The surface this binder covers is a patch of helices, loops and a short strand, where several arginines lie among acidic and small hydrophobic residues. It belongs to a MobA-like NTP transferase domain-containing protein from Actinomycetes, and the binder is an antibody Fv.

Target sequence: MILAGGRASRMGGVDKAALGLGGRSLLARVTDAVRDARQVVLVGPERPGVRVDVVTREDPPGSGPVAGIGAALPYVTAPVTVVLAADLPFLGWNQVRRLREALERGPEVALAVDDRGRDQLLLAAWRTAALRSRVEALGDLTGVAVRRLLTGVEVDRLALERAPDGPPPWFDCDTEQDLRAAERWT

Starting binder: VH: QVQLVQSGAEVKKPGSSVKVSCKASGYTLSTDVFHWVRQAPGQGLEWMGEIDLEDGDTDYNQRFKGRVTITADESTSTAYMELSSLRSEDTAVYYCARTYIENRRNKFIWGQGTLVTVSS VL: DIVMTQTPLSLSVTPGQPASISCRSSQSLVHSNGKSLLHWYLQKPGQSPQLLIYEASKRASGVPDRFSGSGSGTDFTLKISRVEAEDVGVYYCMQYYTWPWTFGQGTKLEIK

This is the structural model for those sequences.
Amino acid sequence: MILAGGRASRMGGVDKAALGLGGRSLLARVTDAVRDARQVVLVGPERPGVRVDVVTREDPPGSGPVAGIGAALPYVTAPVTVVLAADLPFLGWNQVRRLREALERGPEVALAVDDRGRDQLLLAAWRTAALRSRVEALGDLTGVAVRRLLTGVEVDRLALERAPDGPPPWFDCDTEQDLRAAERWT
Amino acid sequence: QVQLVQSGAEVKKPGSSVKVSCKASGYTLSTDVFHWVRQAPGQGLEWMGEIDLEDGDTDYNQRFKGRVTITADESTSTAYMELSSLRSEDTAVYYCARTYIENRRNKFIWGQGTLVTVSS
Amino acid sequence: DIVMTQTPLSLSVTPGQPASISCRSSQSLVHSNGKSLLHWYLQKPGQSPQLLIYEASKRASGVPDRFSGSGSGTDFTLKISRVEAEDVGVYYCMQYYTWPWTFGQGTKLEIK
Repeated sequence: MILAGGRASRMGGVDKAALGLGGRSLLARVTDAVRDARQVVLVGPERPGVRVDVVTREDPPGSGPVAGIGAALPYVTAPVTVVLAADLPFLGWNQVRRLREALERGPEVALAVDDRGRDQLLLAAWRTAALRSRVEALGDLTGVAVRRLLTGVEVDRLALERAPDGPPPWFDCDTEQDLRAAERWT
Repeated sequence: QVQLVQSGAEVKKPGSSVKVSCKASGYTLSTDVFHWVRQAPGQGLEWMGEIDLEDGDTDYNQRFKGRVTITADESTSTAYMELSSLRSEDTAVYYCARTYIENRRNKFIWGQGTLVTVSS
Repeated sequence: DIVMTQTPLSLSVTPGQPASISCRSSQSLVHSNGKSLLHWYLQKPGQSPQLLIYEASKRASGVPDRFSGSGSGTDFTLKISRVEAEDVGVYYCMQYYTWPWTFGQGTKLEIK
């Protein structure tokens, strides 16, 4: 599932998931990283030119990423759910595969960490049953921090591979300055 | 060993405020949530709220919302709890606790506690 | 909020004898992997709480094997097979299934 709604995904009132980077929208770049998924669920407004299987949204809109996950889960049937922010332009198919494969070692979630050891909570692969259980336990999902999904969950933290002179896969485009910085790698 | 060291005991008058500190020593934090829990004399434990050290995101027990402010300084690995409009029933030991993930499991550690006495 | 009810609230035990403390939650604490999200703490006189049992049944590091936890869902038990003088204090169960975290009222263990 791809989380493309909410205030953090906008720059000056513009939908940043639709912004171009190197001739492609940020959303299009993220969907390419999951091109072999059985199903792609977009949480947020539908965007032209991007193929997803389901479009849904939290009610009310802007209730936060956990509410978005809750809105998407009824459509998910796969045993593994990859949860991604829409603003990860350098995420590759291989990094997503590494997260999914880490679940085979036994954890309930595998999440990426950056080069400072910071958890990337919206760059993660979940056992769907565990994710659903945590969402159900939380009750009201409005404004709930993503970290609350991790309570009681067995977590693997993965350092994803980065080319020596290449962009980090966890790079997120939050501002126009970020977008300009990201263009040096396109 | 990670340890949490809290500021010393305080005596306060009704209507004033208190700010208790909690410093994590001997480590670099990666995923850290600091919690505040209080224990009135002869009473049980009561969770007051929490803060994520990295982004400053807070959650409060509704019983204290409006009177408690939890803050953090990532550069010094220190969390703070400020309780305002103190009453005599706020006399308690105030504990900080830290949760983090190690070896796939949530871990919990506690500070030594800070006695706050509210009297006229 | 999830209400945690401990029984008894006070327990007086002859050294060498067993002790048992119950904790009941107002709703199930079971995660999808079968674990119950409940901890047991001991607060010795003048000290902060110390973790004894995590996930309802697993002993924390350094905890003697005379302590055991059992139960699932809504009913949990802490057992001490042979009480020693160092076991005095107040025992708490705590749920971390959802927010806010809530504690039982505590069970004070004393030596006769």

Heavy-chain residues carry the prefix H:, light-chain residues carry L:, and target residues have no prefix. Numbering is sequential along each chain. Every structure and change in binding described here is computed rather than measured. Each step mutates the running best, which at first is the starting binder.

## Step 1: H:Thr31Asn

H:Thr31, in CDR-H1, only grazes Asp119 and Arg157. Would the H:Thr31Asn variant bind better or worse than the running best?

Worse, by prediction, so the threonine stays. The variant cannot be placed reliably on the target, and the faint original contacts do not explain the loss.

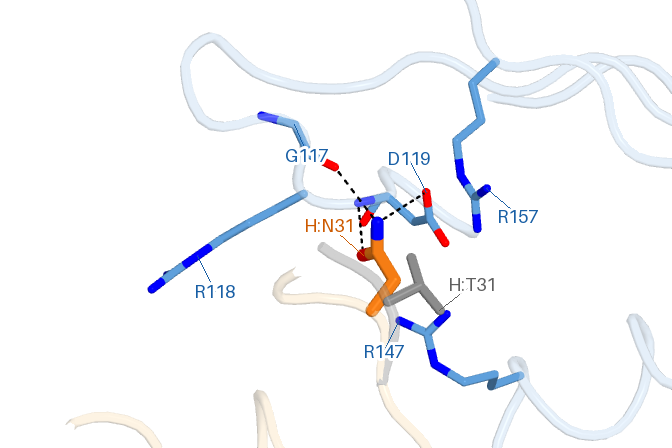
H:Thr31Asn near Asp119 and Arg157, with the old side chain gray, the new one orange and target residues blue. Here and below, any dashes link polar atoms that lie close in one sampled model; some don't hold up in repeat predictions, and the text doesn't count them.

## Step 2: H:Arg104Lys, H:Asn106Tyr and L:Leu37Asn

In CDR-H3, H:Arg104 forms a salt bridge with Asp156, lies against Pro107 and Val155, and hydrogen-bonds to the backbones of Arg105 and Val155. H:Asn106 bonds to the backbone of Gly152, a residue that L:Leu37 of CDR-L1 also touches. How do lysine, tyrosine and asparagine in their places look for binding?

Poor: predicted binding deteriorates sharply, and the set is dropped. No dependable structure emerges, and the blame cannot be divided among the mutations.

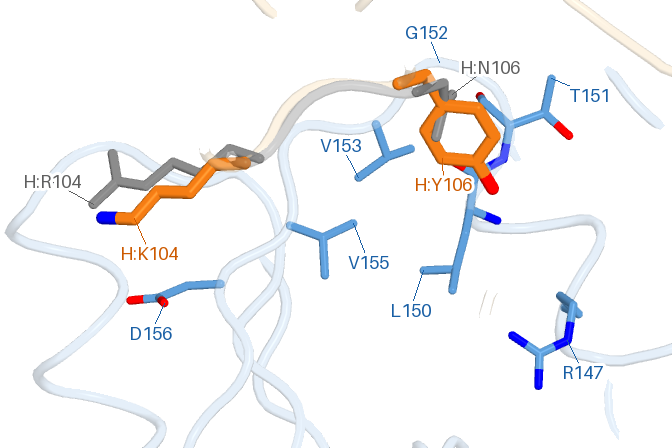
H:Arg104Lys and H:Asn106Tyr with Gly152, Val155 and Asp156.

## Step 3: H:Asp52Arg

H:Asp52, in CDR-H2, rests against Arg147 in a salt bridge. Does H:Asp52Arg hurt binding?

Yes, it is predicted to hurt badly, and the aspartate stays. The variant's placement is uncertain, but the charge reversal probably turns attraction to Arg147 into repulsion.

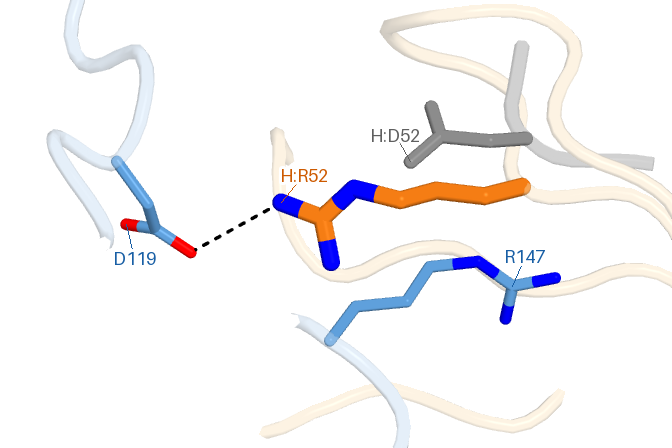
H:Asp52Arg with Asp119 and Arg147.

## Step 4: L:Pro100Thr

L:Pro100, in CDR-L3, has no lasting contact with the target. Is this binder improved by L:Pro100Thr?

It appears so, by a large predicted margin, and the variant becomes the running best. Threonine makes no lasting contact either. Elsewhere, H:Asp57 meets Ala145, while H:Asp59 loses its salt bridge to Arg148 and L:Thr98 its hydrogen bond to Ala137. These shifts hardly explain the gain; perhaps removing the rigid proline lets the loop settle more comfortably.

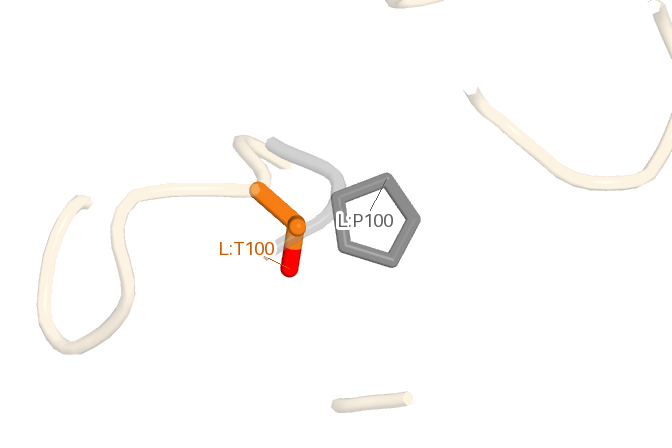
L:Pro100Thr, with no target residue near enough to draw.

## Step 5: L:His31Leu

L:His31, in CDR-L1, hydrogen-bonds to Glu108 and Ser133 and leans on Ala130 and Arg134. Would the L:His31Leu variant bind better or worse than the running best?

Neither; it is predicted to be about the same and is not kept. Leucine touches Arg134 and Gly152, and that packing may offset the lost hydrogen bonds.

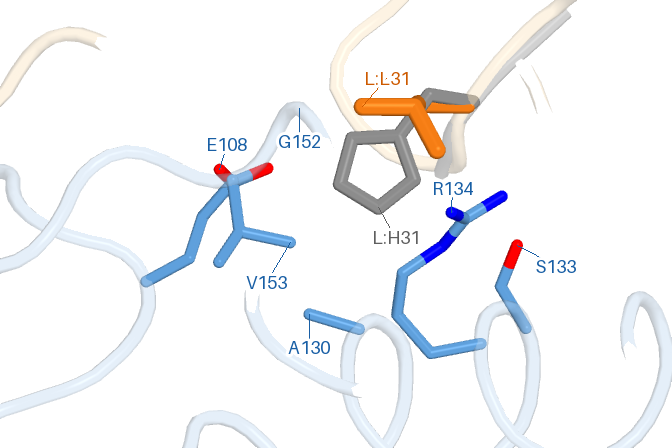
L:His31Leu among Glu108, Ser133, Arg134 and Gly152.

## Step 6: L:Tyr96Pro

L:Tyr96, in CDR-L3, just brushes Thr151 and Gly152. How does L:Tyr96Pro look for binding?

Poor: computed binding falls steeply, with no trustworthy placement, so the tyrosine stays. Such light contacts suggest a structural cause. Proline restricts the backbone and removes an aromatic ring that may support the loop.

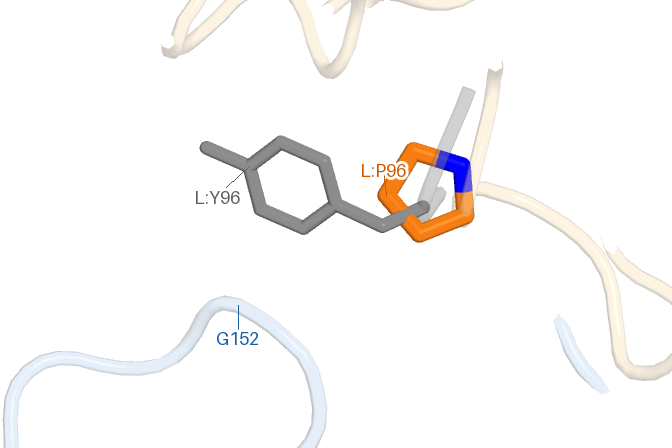
L:Tyr96Pro laid onto the earlier design's pose, beside Gly152.

## Step 7: H:Glu54Asp, H:Asn106Ile and L:Lys35Asp

H:Glu54 of CDR-H2 forms salt bridges with Arg118 and Arg147, H:Asn106 bonds to the backbones of Gly152 and Val153, and L:Lys35 of CDR-L1 pairs with Glu154. Do these mutations together hurt binding?

Yes, severely in the prediction, and none is kept. The complex cannot be modelled with confidence. An acid facing Glu154 is a plausible culprit, but the shorter acid and the nonpolar isoleucine could also contribute.

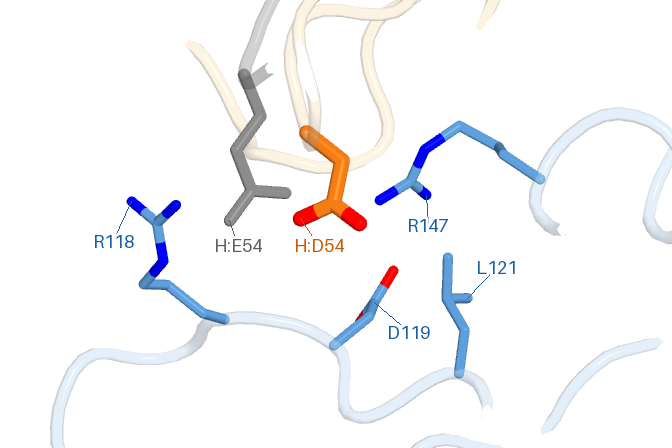
H:Glu54Asp laid onto the earlier design's pose, with Arg118 and Arg147.

## Step 8: H:Arg104Gly

H:Arg104 still lies along Pro107 and Val155 and pairs with Asp156, though it sits close to the like charge of the target's Arg105. Is the binder improved by H:Arg104Gly?

It appears not: predicted binding worsens greatly, and the arginine stays. No reliable structure results, but the arginine's salt bridge, hydrogen bonding and packing likely outweigh any repulsion. Glycine may also loosen the loop.

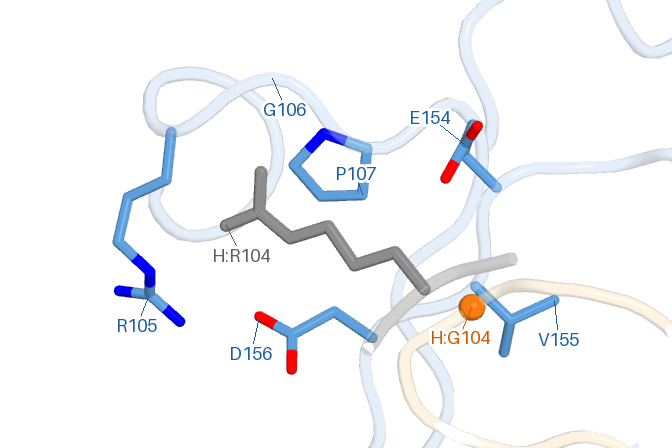
H:Arg104Gly with Arg105, Pro107, Val155 and Asp156.

## Step 9: H:Ser30Gly, L:His31Leu and L:Trp99Gly

H:Ser30 of CDR-H1 has no persistent target contact, L:His31 bonds to Glu108 and Ser133, and L:Trp99 of CDR-L3 presses against Leu138 and Arg148. Would the combined variant bind better or worse than the running best?

Better, by prediction, and all three mutations are carried forward. H:Gly30 bonds backbone to backbone with Gly117, the backbone of L:Gly99 bonds to Arg148, and L:Leu31 skims the helix around Arg134. Arg147 gains salt bridges with H:Glu50 and H:Asp57 while losing H:Glu54.

L:His31Leu was neutral alone, which hints that the glycines help, perhaps by letting the backbone approach the target. Neither is tested separately.

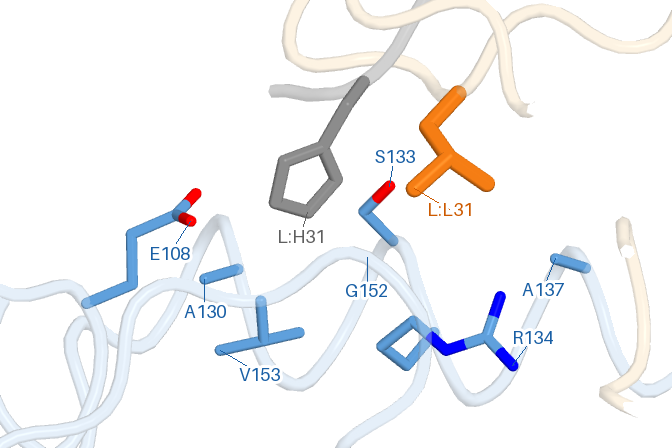
L:His31Leu with Glu108, Ser133, Arg134 and Ala137.

## Step 10: H:Leu29Val

H:Leu29, in CDR-H1, makes only glancing contact with Gly117 and Arg157. How does H:Leu29Val look for binding?

Unremarkable, with predicted binding unchanged, so the leucine stays. Valine settles against Gly117, apparently too small a difference to matter.

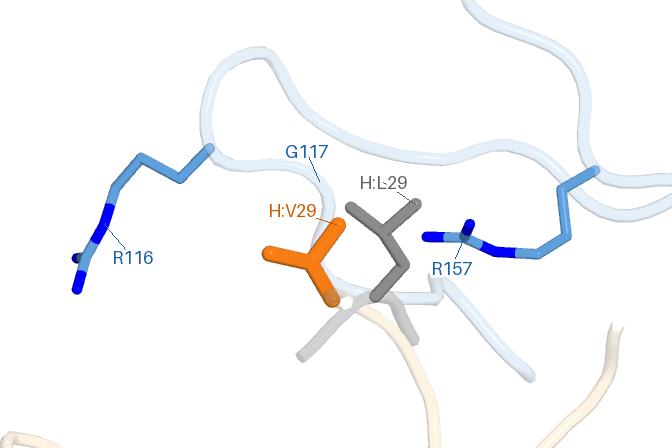
H:Leu29Val with Arg116, Gly117 and Arg157.

## Step 11: L:Gly99Asp

L:Gly99 hydrogen-bonds through its backbone to Arg148. Does L:Gly99Asp, which puts an acid beside that arginine, hurt binding?

Yes, it is predicted to, and the glycine stays. Aspartate touches Arg148 without forming a salt bridge, and the backbone bond disappears. Although some heavy-chain contacts are gained, H:Arg104 loses its hold on Val155. A side chain here probably obstructs the backbone's approach.

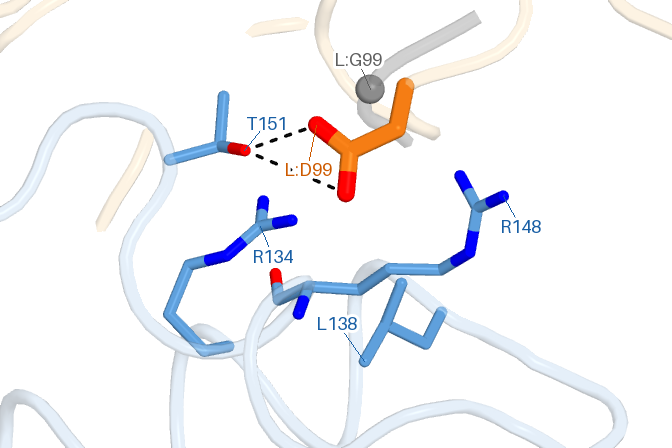
L:Gly99Asp with Leu138, Arg148 and Thr151.

## Step 12: H:Ile101Trp

H:Ile101, in CDR-H3, sits against Val155 and Arg157 on the strand. Is the binder improved by H:Ile101Trp?

It appears not; modelled binding worsens, and the isoleucine stays. Tryptophan keeps both neighbours, reaches Leu150 and hydrogen-bonds to Asp119. The contacts do not account for the loss, though fitting the large ring may cost strain.

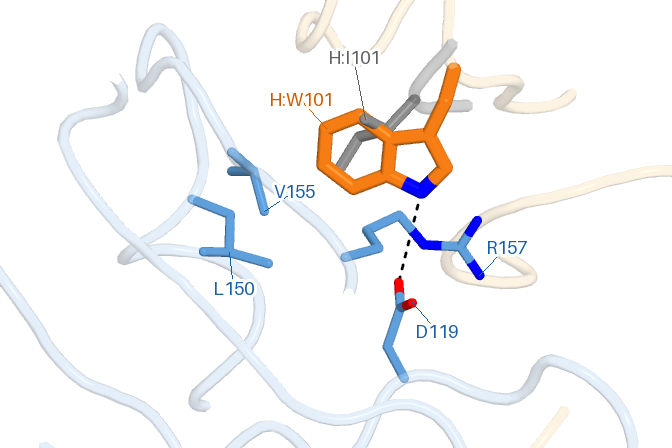
H:Ile101Trp among Asp119, Leu150, Val155 and Arg157.

## Step 13: L:Gly99Thr

L:Gly99 still offers its backbone to Arg148. Would the uncharged L:Gly99Thr variant bind better or worse than the running best?

Worse, according to the prediction, so it is set aside. Like aspartate, threonine touches Arg148 but forfeits the backbone bond, and CDR-L1 loses hydrogen bonds to Ser133 and Gly152. Tryptophan also lacked that backbone bond, which suggests that room matters more than charge here.

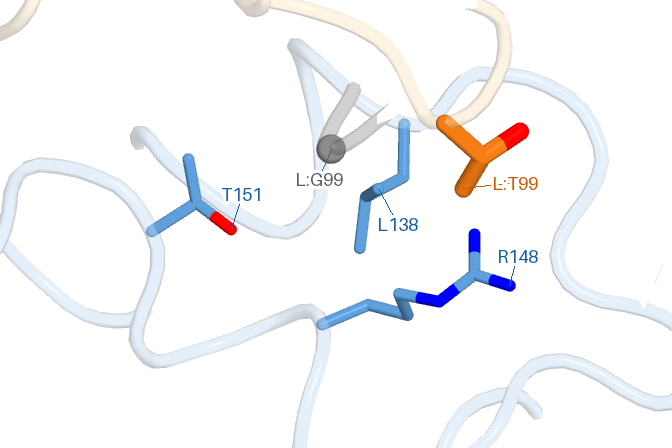
L:Gly99Thr with Leu138, Arg148 and Thr151.

## Step 14: H:Glu54Tyr

H:Glu54 now lies against Arg118 in a salt bridge. How does H:Glu54Tyr look for binding?

Unremarkable: expected binding is about the same, and the glutamate stays. Tyrosine scarcely reaches Arg118, so this salt bridge seems dispensable, perhaps because the framework residue H:Glu74 also pairs with that arginine.

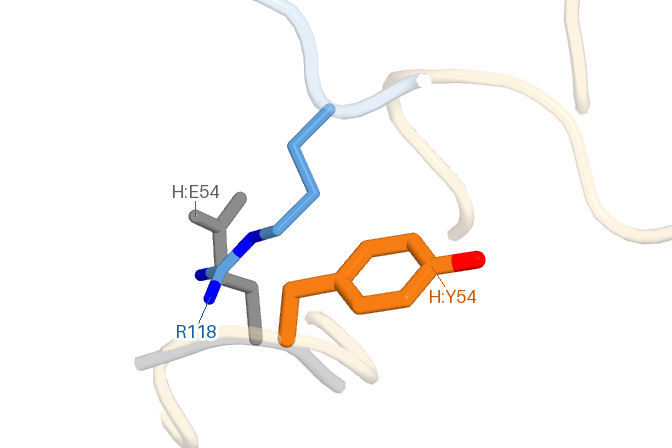
H:Glu54Tyr beside Arg118.

## Step 15: H:Val33Trp

H:Val33, in CDR-H1, lightly touches Arg147. Does H:Val33Trp hurt binding?

Yes, computed binding suffers, and the valine stays. Tryptophan spreads over Ala145, Arg147 and Arg148. Arg147 exchanges its salt bridges with H:Glu50 and H:Asp57 for links to H:Thr31 and H:Glu54, so the ring probably disturbs a more favorable arrangement of charges.

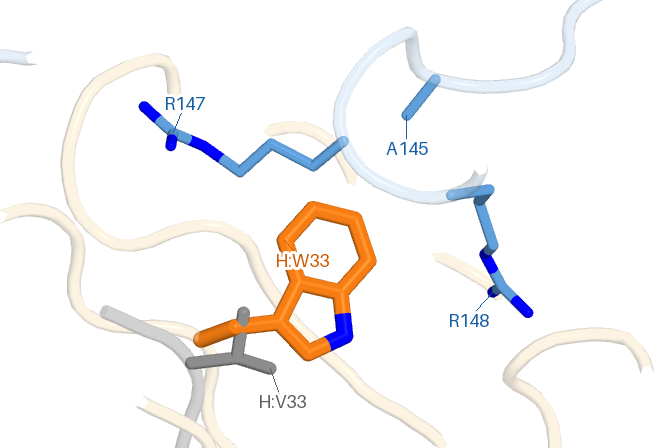
H:Val33Trp with Ala145, Arg147 and Arg148.

## Step 16: H:Asn106Gln

H:Asn106 now has only faint contact with the stretch from Leu150 to Val153. Is the binder improved by H:Asn106Gln?

It appears so: predicted binding improves, and the variant becomes the running best. The longer amide merely grazes Thr151 and Gly152, leaving the gain unexplained by its contacts.

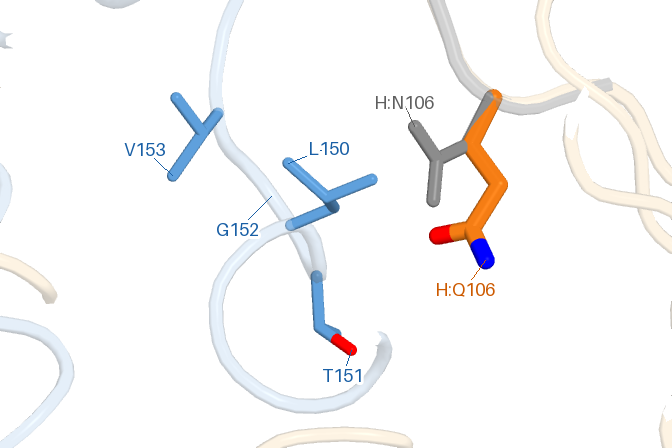
H:Asn106Gln with Leu150, Thr151, Gly152 and Val153.

## What this target wants

The overall best carries H:Ser30Gly, H:Asn106Gln, L:His31Leu, L:Trp99Gly and L:Pro100Thr. It is predicted to bind far better than the starting binder, with moderate confidence in the modelled interface.

Final binder: VH: QVQLVQSGAEVKKPGSSVKVSCKASGYTLGTDVFHWVRQAPGQGLEWMGEIDLEDGDTDYNQRFKGRVTITADESTSTAYMELSSLRSEDTAVYYCARTYIENRRQKFIWGQGTLVTVSS VL: DIVMTQTPLSLSVTPGQPASISCRSSQSLVLSNGKSLLHWYLQKPGQSPQLLIYEASKRASGVPDRFSGSGSGTDFTLKISRVEAEDVGVYYCMQYYTGTWTFGQGTKLEIK

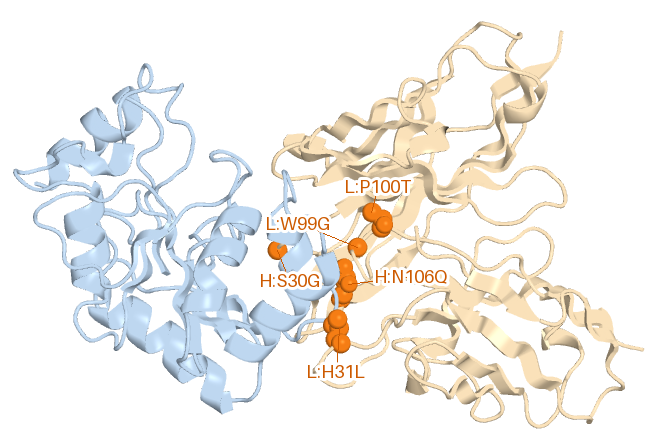
The final complex, with the target pale blue, the binder pale orange and side chains that differ from the start as orange spheres.

The predictions favor an acidic CDR-H2, with H:Glu50, H:Asp52, H:Asp57 and H:Asp59 facing Arg147 and Arg148. They also favor H:Arg104 reaching Asp156, and a medium-sized hydrophobic residue, H:Ile101, on Val155. Of these positions, H:Asp52 and H:Arg104 show the largest losses when mutated alone. On the light chain, L:Lys35 pairs with Glu154, though it is never tested by itself.

In CDR-L3, the predictions favor keeping L:Tyr96, with L:Gly99 presenting its backbone to Arg148 and L:Thr100 in place of proline. That threonine and the longer amide of H:Gln106 show that predicted gains can come from residues with little or no target contact. H:Leu29, H:Glu54 and L:His31 each tolerate the replacement tried.

The predictions argue against a positive charge facing Arg147, proline in place of L:Tyr96, asparagine in place of H:Thr31, and added side chains at L:Gly99. They also disfavor tryptophan in place of H:Val33 or H:Ile101, where touching more of the target comes with weaker modelled binding.